# Fitting a nanobody to an ArsR-type helix-turn-helix protein

This site asks one binder to cover several kinds of chemistry: small hydrophobic side chains lie among acidic ones on the helices, while a strand presents both positive and negative charges. The target is an HTH arsR-type domain-containing protein from Actinomycetota, and the binder is a nanobody. All structures and binding outcomes here are computed predictions, not measurements.

Target: MTCCRPAVRELSAEQAEAHAAVLKALADPMRLRLLSHLAAQDCAAVCSCDLVDRLGISQPTVSHHIKRLVDAGLVTREKRGRWAHYTVVPEAFAPLREVLSFG

Starting nanobody: DVQLVESGGGLVQAGGSLRLSCAASGFTVSKHNMYWGRQAPGKGREWVSGILPRGSIAYYASSVKGRFTISRDNAKNTLYLQMNNLKPEDTALYYCATEVPDDDDDGDEWLYWGQGTQVTVSS

Structure prediction before any mutation:
Amino acid sequence: MTCCRPAVRELSAEQAEAHAAVLKALADPMRLRLLSHLAAQDCAAVCSCDLVDRLGISQPTVSHHIKRLVDAGLVTREKRGRWAHYTVVPEAFAPLREVLSFG
Amino acid sequence: DVQLVESGGGLVQAGGSLRLSCAASGFTVSKHNMYWGRQAPGKGREWVSGILPRGSIAYYASSVKGRFTISRDNAKNTLYLQMNNLKPEDTALYYCATEVPDDDDDGDEWLYWGQGTQVTVSS
Repeated sequence: MTCCRPAVRELSAEQAEAHAAVLKALADPMRLRLLSHLAAQDCAAVCSCDLVDRLGISQPTVSHHIKRLVDAGLVTREKRGRWAHYTVVPEAFAPLREVLSFG
Repeated sequence: DVQLVESGGGLVQAGGSLRLSCAASGFTVSKHNMYWGRQAPGKGREWVSGILPRGSIAYYASSVKGRFTISRDNAKNTLYLQMNNLKPEDTALYYCATEVPDDDDDGDEWLYWGQGTQVTVSS
């Protein structure tokens, strides 16, 4: 077993900044709960009203957290009529898994 | 006025290559998350690849990883998808997408899709 065998090449400063921005979007208990709830819906689009009810937080709070996830490319937001629908982008997590692969 | 115009599709033999372009106007490609999606006949739309504005972070669906490469040309404000070793199951209408602001809300950005370009891979 090898403790620190890098799975990927060394990150440039630019790459490190980009990955750090995505990790900062994930570094929040509420955003992790939002992501887990969205993932538990079998990748179906989820209405903002459901998130308010399930997580016990206000609509503006949901909107704030979702914006952080959308900006990071981890969640997409579509307008369907007057309702927002959110979908996780599972493929967007693959680069993070590679960077965090210490083993 | 945001526009995304895809081009470069066509008919190609299995094992061949195509390069798709997405010409963007109304925003700066290098400052936005940019995506490629596709929709095969009778199927829902699926994500193919995406690229983040910071650094060179790109991601791919497992079905295309190693064969497709997303890139952008900041001077031309254009997103690309280089598709190599094409297979019949890659046949689909290919779209580019980004999040853009709604006219009525400075803080909210919404997914916007282009019209698409058809890729057909014959066996």

Numbering is sequential along each chain, with no antibody scheme, and every swap is in the binder.

## Design 1: I57M, E109D and L111Q

Ile57 in CDR2 rests against target Ala18, His19 and Pro95. In CDR3, Glu109 sits near target Asp71, Leu111 covers target Thr76 and Glu78, and both hydrogen-bond through their backbones to target Arg77. Against the start, the variant is predicted to bind far more weakly.

It has no reliable placement on the target, so contacts cannot identify a culprit.

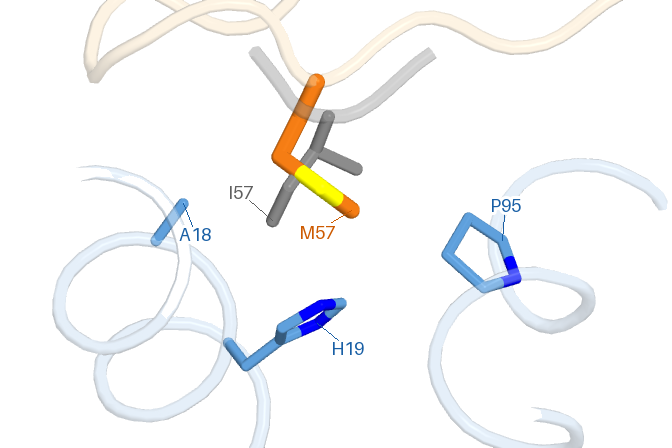
I57M beside target Ala18, His19 and Pro95, with the old side chain gray, the new one orange and target residues blue. The close-ups each come from a single predicted structure, whose polar contacts are dashed; the text counts only contacts that most of the models share.

## Design 2: N33G, D108E and L111F

Asn33 in CDR1 hydrogen-bonds to the target backbone at Val70 and Asp71. In CDR3, Asp108 forms a salt bridge with target Arg77, and Leu111 lies along the same strand. The binder bearing these swaps is predicted to fall far short of the start.

No dependable complex emerges. Glycine's flexibility or phenylalanine's bulk could be responsible, but neither is tested alone.

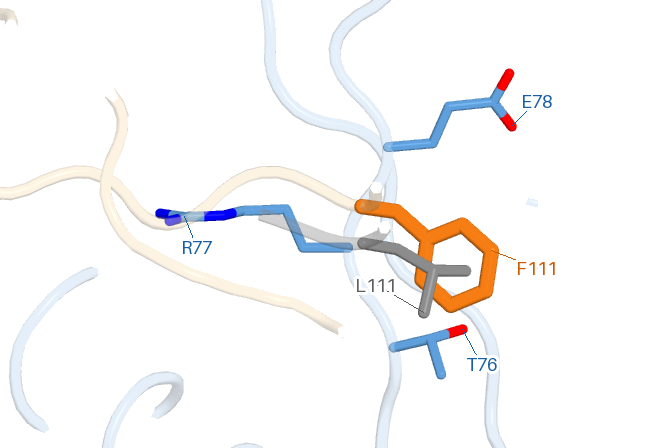
L111F beside target Thr76, Arg77 and Glu78.

## Design 3: E109P and W110T

In CDR3, Glu109 holds its negative charge near that of target Asp71, while Trp110 spreads over target Arg77, Glu78, Lys79 and Ala84. Compared with the start, the pair produces tighter predicted binding, and both swaps are carried forward.

Pro109 nestles against target Lys67 and Val70, and Thr110 hydrogen-bonds to target Arg77 and touches Glu78. Binder Asp102 and Asp105 gain salt bridges to that arginine, and binder Asp108 gains a hydrogen bond to target Ser63. Relieved repulsion and a resettled loop may both contribute.

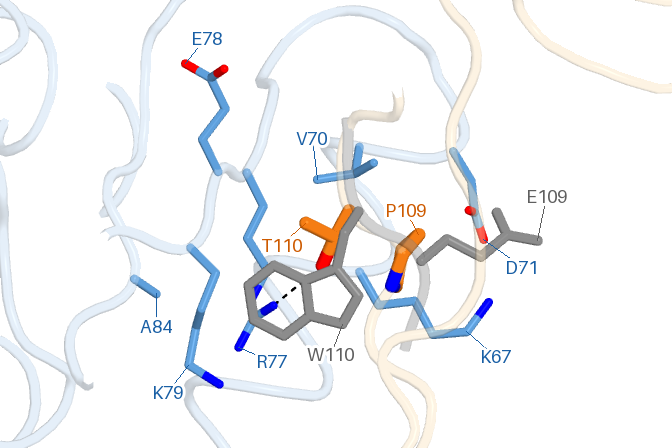
W110T and E109P with target Lys67, Val70, Asp71, Arg77, Glu78 and Lys79.

## Design 4: N33V, L52I and D108E

Binder Asn33 bonds to the target backbone, Leu52 in CDR2 grazes target Val22, Ala72 and Gly73, and binder Asp108 engages target Ser63 and Arg77. Against the best design so far, this variant is expected to bind much more weakly.

Its binding mode is unresolved. As in design 2, loss of Asn33 coincides with D108E, so their effects cannot be separated.

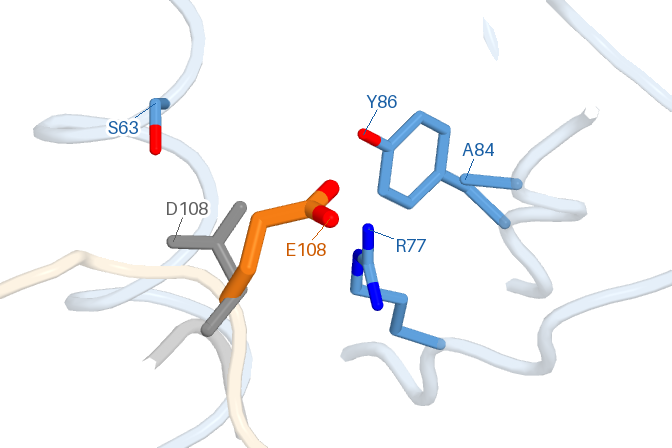
D108E, with the variant laid onto the earlier design's pose, near target Ser63, Arg77, Ala84 and Tyr86.

## Design 5: L52Q, E99S and D104N

Binder Leu52 makes only glancing contact. In CDR3, Glu99 leans on target Val70 and Asp104 brushes target Lys79. The binder bearing these swaps outperforms the best design so far in the prediction, and all three are kept.

Gln52 skims target Ala18 and Val22, Ser99 scarcely reaches target Val70, and Asn104 has no stable partner. Binder Ser56 gains contact with target Glu14 and Gln15, and binder Asp105 with target Lys79, although other contacts go, including binder Asp102's salt bridge. The benefit may be an indirect change of fit.

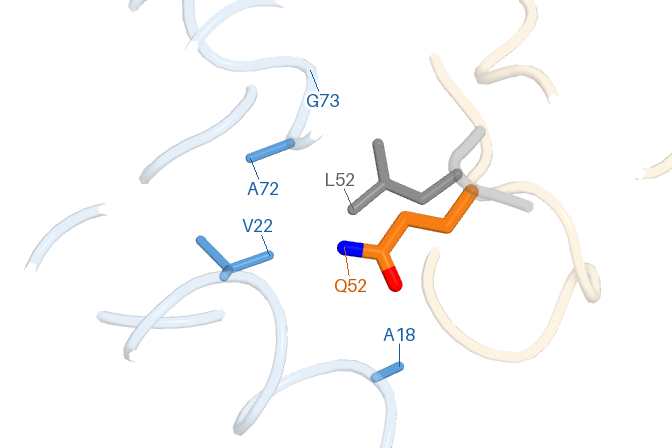
L52Q among target Ala18, Val22, Ala72 and Gly73.

## Design 6: N104E

Asn104 in CDR3 has no lasting contact with the target. Swapping it for glutamate produces predicted binding about equivalent to the best design so far, and the swap is not kept.

Glu104 does form a salt bridge with target Lys79. Perhaps the pairing only repays the cost of shedding water and ordering two flexible side chains.

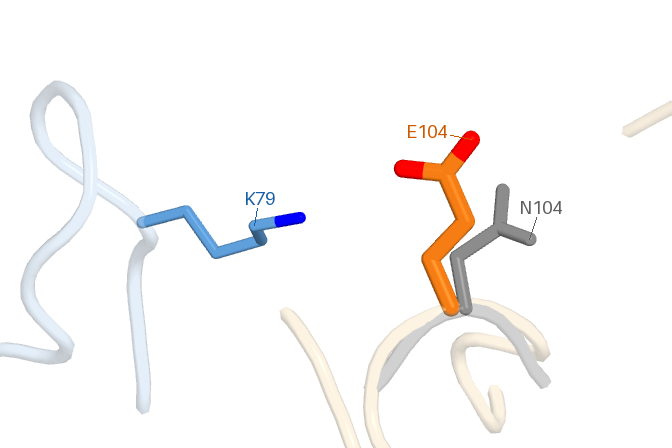
N104E beside target Lys79.

## Design 7: N33Y, D108S and P109Y

Binder Asn33 bonds to the backbone of target Asp71, binder Asp108 pairs with target Arg77, and binder Pro109 meets target Lys67 and Val70. Set against the best design so far, the variant has much weaker modelled binding.

It finds no convincing orientation. Two new tyrosines may crowd the interface, but that is conjecture.

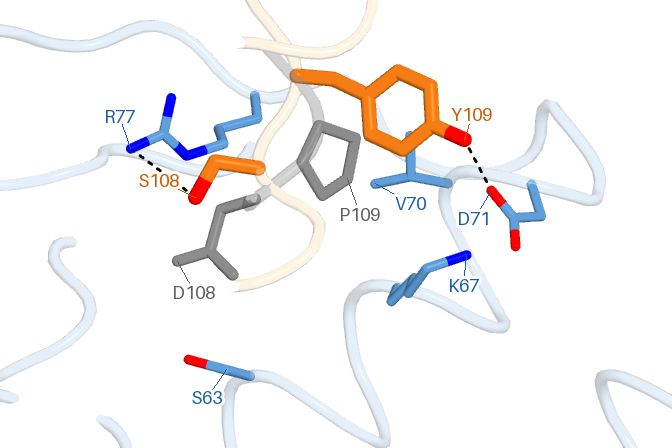
P109Y and D108S with target Ser63, Lys67, Val70, Asp71 and Arg77.

## Design 8: Q52D, S56Q and S99R

In CDR2, Gln52 skims target Ala18 and Val22, and Ser56 touches target Glu14 and Gln15. Ser99 in CDR3 just reaches target Val70. The binder bearing these swaps is computed to underperform the best design so far by a wide margin.

There is no trustworthy complex to inspect. An acid near hydrophobic groups could be costly, as could enlarging either serine.

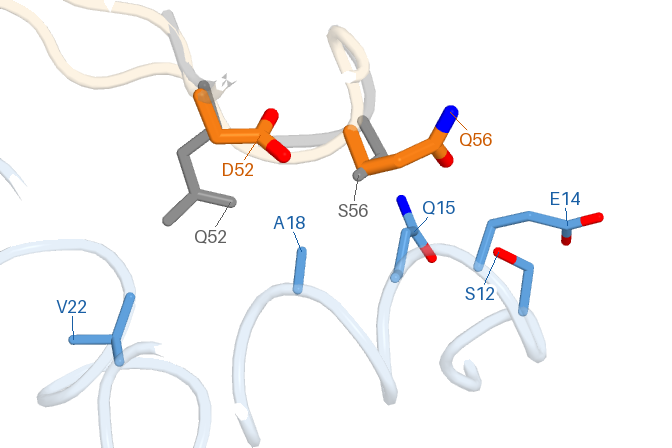
S56Q and Q52D near target Glu14, Gln15, Ala18 and Val22.

## Design 9: P53G and P109Y

Pro53 in CDR2 has no consistent target partner, whereas Pro109 in CDR3 sits against target Lys67 and Val70. Replacing both produces looser predicted binding than the best design so far.

Tyr109 touches target Val70 and hydrogen-bonds to target Asp71 and, through its backbone, Arg77. In CDR2, however, Arg54 loses its salt bridge to target Glu17 and Ser56 loses its packing. Pro53 may brace that loop, though the tyrosine could also shift the binder.

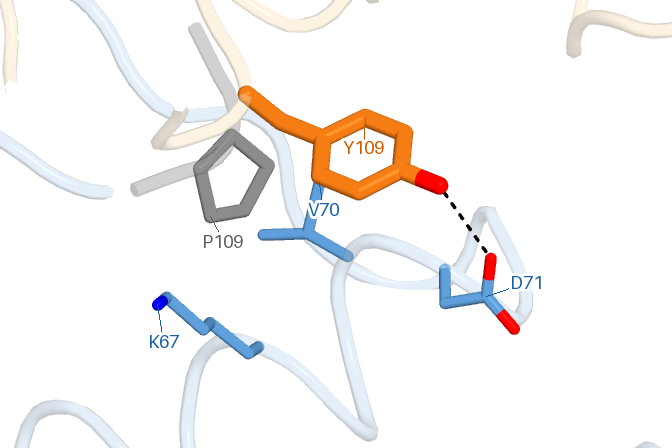
P109Y beside target Lys67, Val70 and Asp71.

## Design 10: I57K, D102R and D108Y

Binder Ile57 fits against target Gln15, Ala18, His19 and Pro95. In CDR3, Asp102 grazes target Lys79 and Asp108 pairs with target Arg77. Relative to the best design so far, the variant is predicted to bind far more weakly.

Lys57 retains only target His19 and Pro95, Arg102 finds no regular partner, and Tyr108 lies against target Ser63. Putting charge on a largely nonpolar patch and reversing a charge near target Lys79 are both plausible penalties.

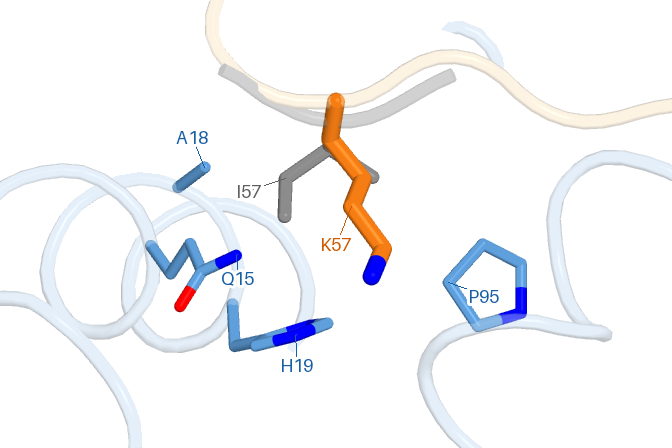
I57K with target Gln15, Ala18, His19 and Pro95.

## Design 11: Y59H, D105T and D108Y

Tyr59 in CDR2 covers target Val89, Glu91, Ala92 and Pro95, while Asp105 and Asp108 in CDR3 both form salt bridges with target Arg77. The binder bearing these swaps is expected to perform about like the best design so far, which stays in place.

His59 loses target Val89, Thr105 touches target Lys79, and Tyr108 contacts target Ser63 and Arg77. Binder Tyr35 gains a hydrogen bond to the backbone of target Gly73. Both salt bridges thus seem dispensable, at least when other contacts form.

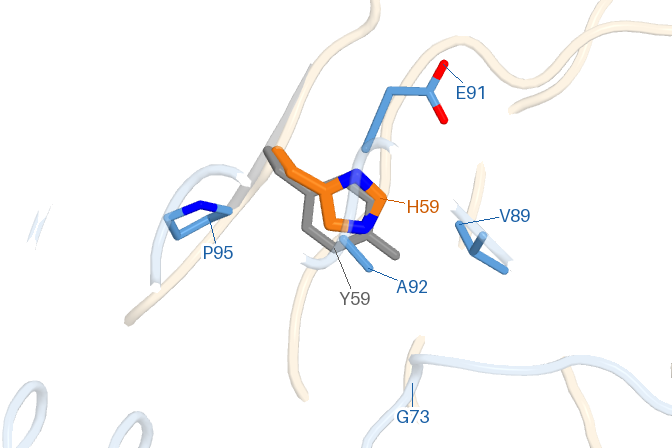
Y59H with target Gly73, Val89, Glu91, Ala92 and Pro95.

## Design 12: D102Y and L111H

In CDR3, Asp102 lightly touches target Lys79, and Leu111 covers target Thr76 and Glu78 while pairing backbones with target Arg77. Compared with the best design so far, these swaps produce much looser computed binding.

Tyr102 makes no persistent contact. His111 keeps the backbone pairing and adds a hydrogen bond, but loses target Glu78, while binder Thr110 loses its bond to target Arg77. A polar ring may be a poor substitute for leucine, although D102Y could share the blame.

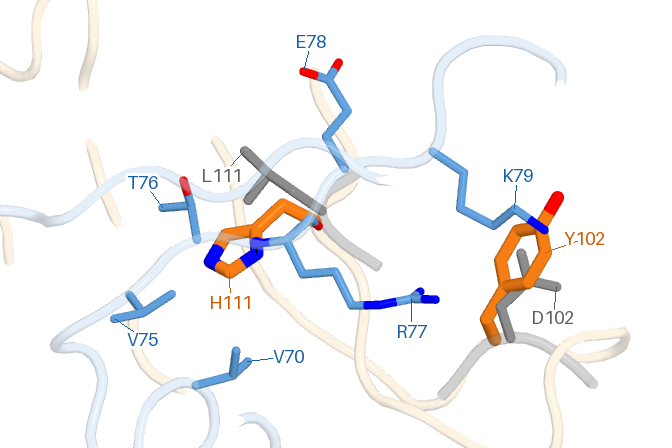
L111H and D102Y near target Thr76, Arg77, Glu78 and Lys79.

## Design 13: Y59V

The ring of binder Tyr59 spans target Val89, Glu91, Ala92 and Pro95. Against the best design so far, the valine variant is predicted to bind more weakly.

Val59 no longer reaches target Val89. Histidine also lost that contact without a net penalty, albeit alongside other swaps, so the missing flat ring may matter more.

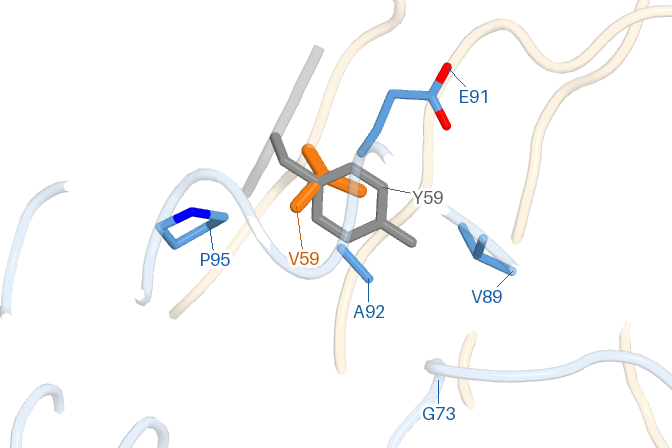
Y59V beside target Val89, Glu91, Ala92 and Pro95.

## Design 14: Y59M, D105W and T110E

Binder Tyr59 covers the same patch. In CDR3, Asp105 engages target Arg77 and Lys79, and Thr110 hydrogen-bonds to that arginine. The binder bearing these swaps falls well below the best design so far in predicted binding.

Met59 loses target Val89, yet Trp105 spreads over target Arg77, Lys79, Trp83 and Ala84, and Glu110 forms a salt bridge with target Arg77. These contacts do not explain so large a drop, though losing the ring at binder position 59 may contribute.

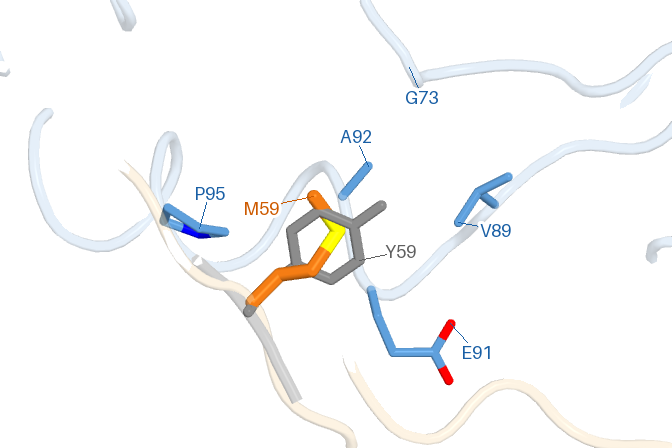
Y59M beside target Val89, Glu91, Ala92 and Pro95.

## Design 15: S99K

Ser99, near the base of CDR3, makes marginal contact with target Val70. Lysine here produces far looser predicted binding than the best design so far.

This swap alone leaves the binder without a credible placement. Glutamate was accommodated earlier, while design 8, carrying arginine, also lost its placement, so positive charge, perhaps with extra length, is the likely problem.

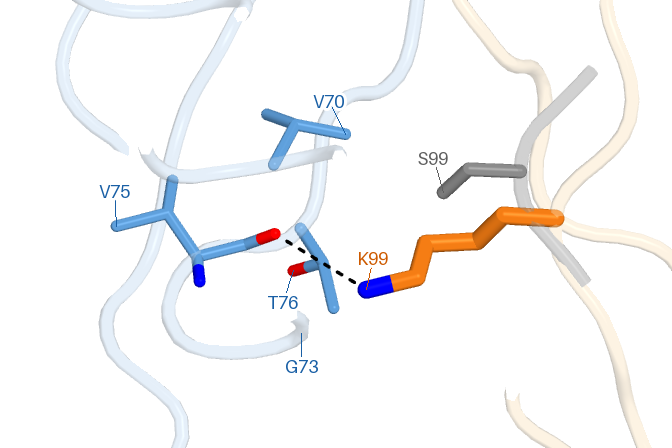
S99K near target Val70, Gly73, Val75 and Thr76.

## Design 16: Y59W

Tyr59 in CDR2 lies across target Val89, Glu91, Ala92 and Pro95. Against the best design so far, the tryptophan variant is predicted to bind more tightly, and the swap is kept.

Trp59 touches the same residues. Its broader ring probably covers them more fully, consistent with the tolerance of histidine and the poorer showing of the valine and methionine variants.

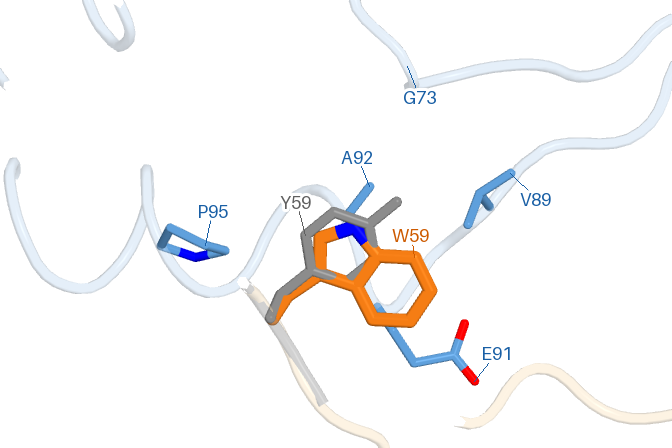
Y59W beside target Val89, Glu91, Ala92 and Pro95.

## L52Q, Y59W, E99S, D104N, E109P and W110T together

Design 16 is the overall best, with a confidently modelled interface and far better predicted binding than the start.

Final nanobody: DVQLVESGGGLVQAGGSLRLSCAASGFTVSKHNMYWGRQAPGKGREWVSGIQPRGSIAWYASSVKGRFTISRDNAKNTLYLQMNNLKPEDTALYYCATSVPDDNDDGDPTLYWGQGTQVTVSS

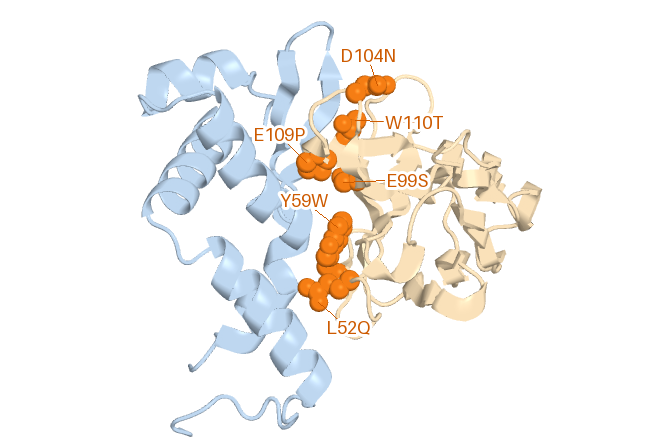
The whole final complex, with the target pale blue, the binder pale orange and side chains that differ from the start as orange spheres.

The predictions favor nonpolar cover from CDR2: a broad aromatic at binder position 59 over target Val89, Glu91, Ala92 and Pro95, and probably isoleucine at 57 against target Ala18, His19 and Pro95. Around these, framework Trp47 contacts target Thr76 and Val89, binder Ser56 meets target Glu14 and Gln15, and binder Arg54 and Lys65 pair with target Glu17 and Glu98, respectively.

In CDR3 they favor a small neutral residue at 99, proline at 109 together with threonine at 110, and Leu111 pairing its backbone with the target strand. Acids at binder positions 105 and 108 suit target Arg77 but appear replaceable, and an extra salt bridge from 104 brings no evident gain.

The single swaps argue against lysine at binder position 99 and valine at 59. Less certainly, because the swaps came in groups, the predictions also disfavor charging position 57 or replacing the binder's Asn33, Pro53, Asp102 or Leu111.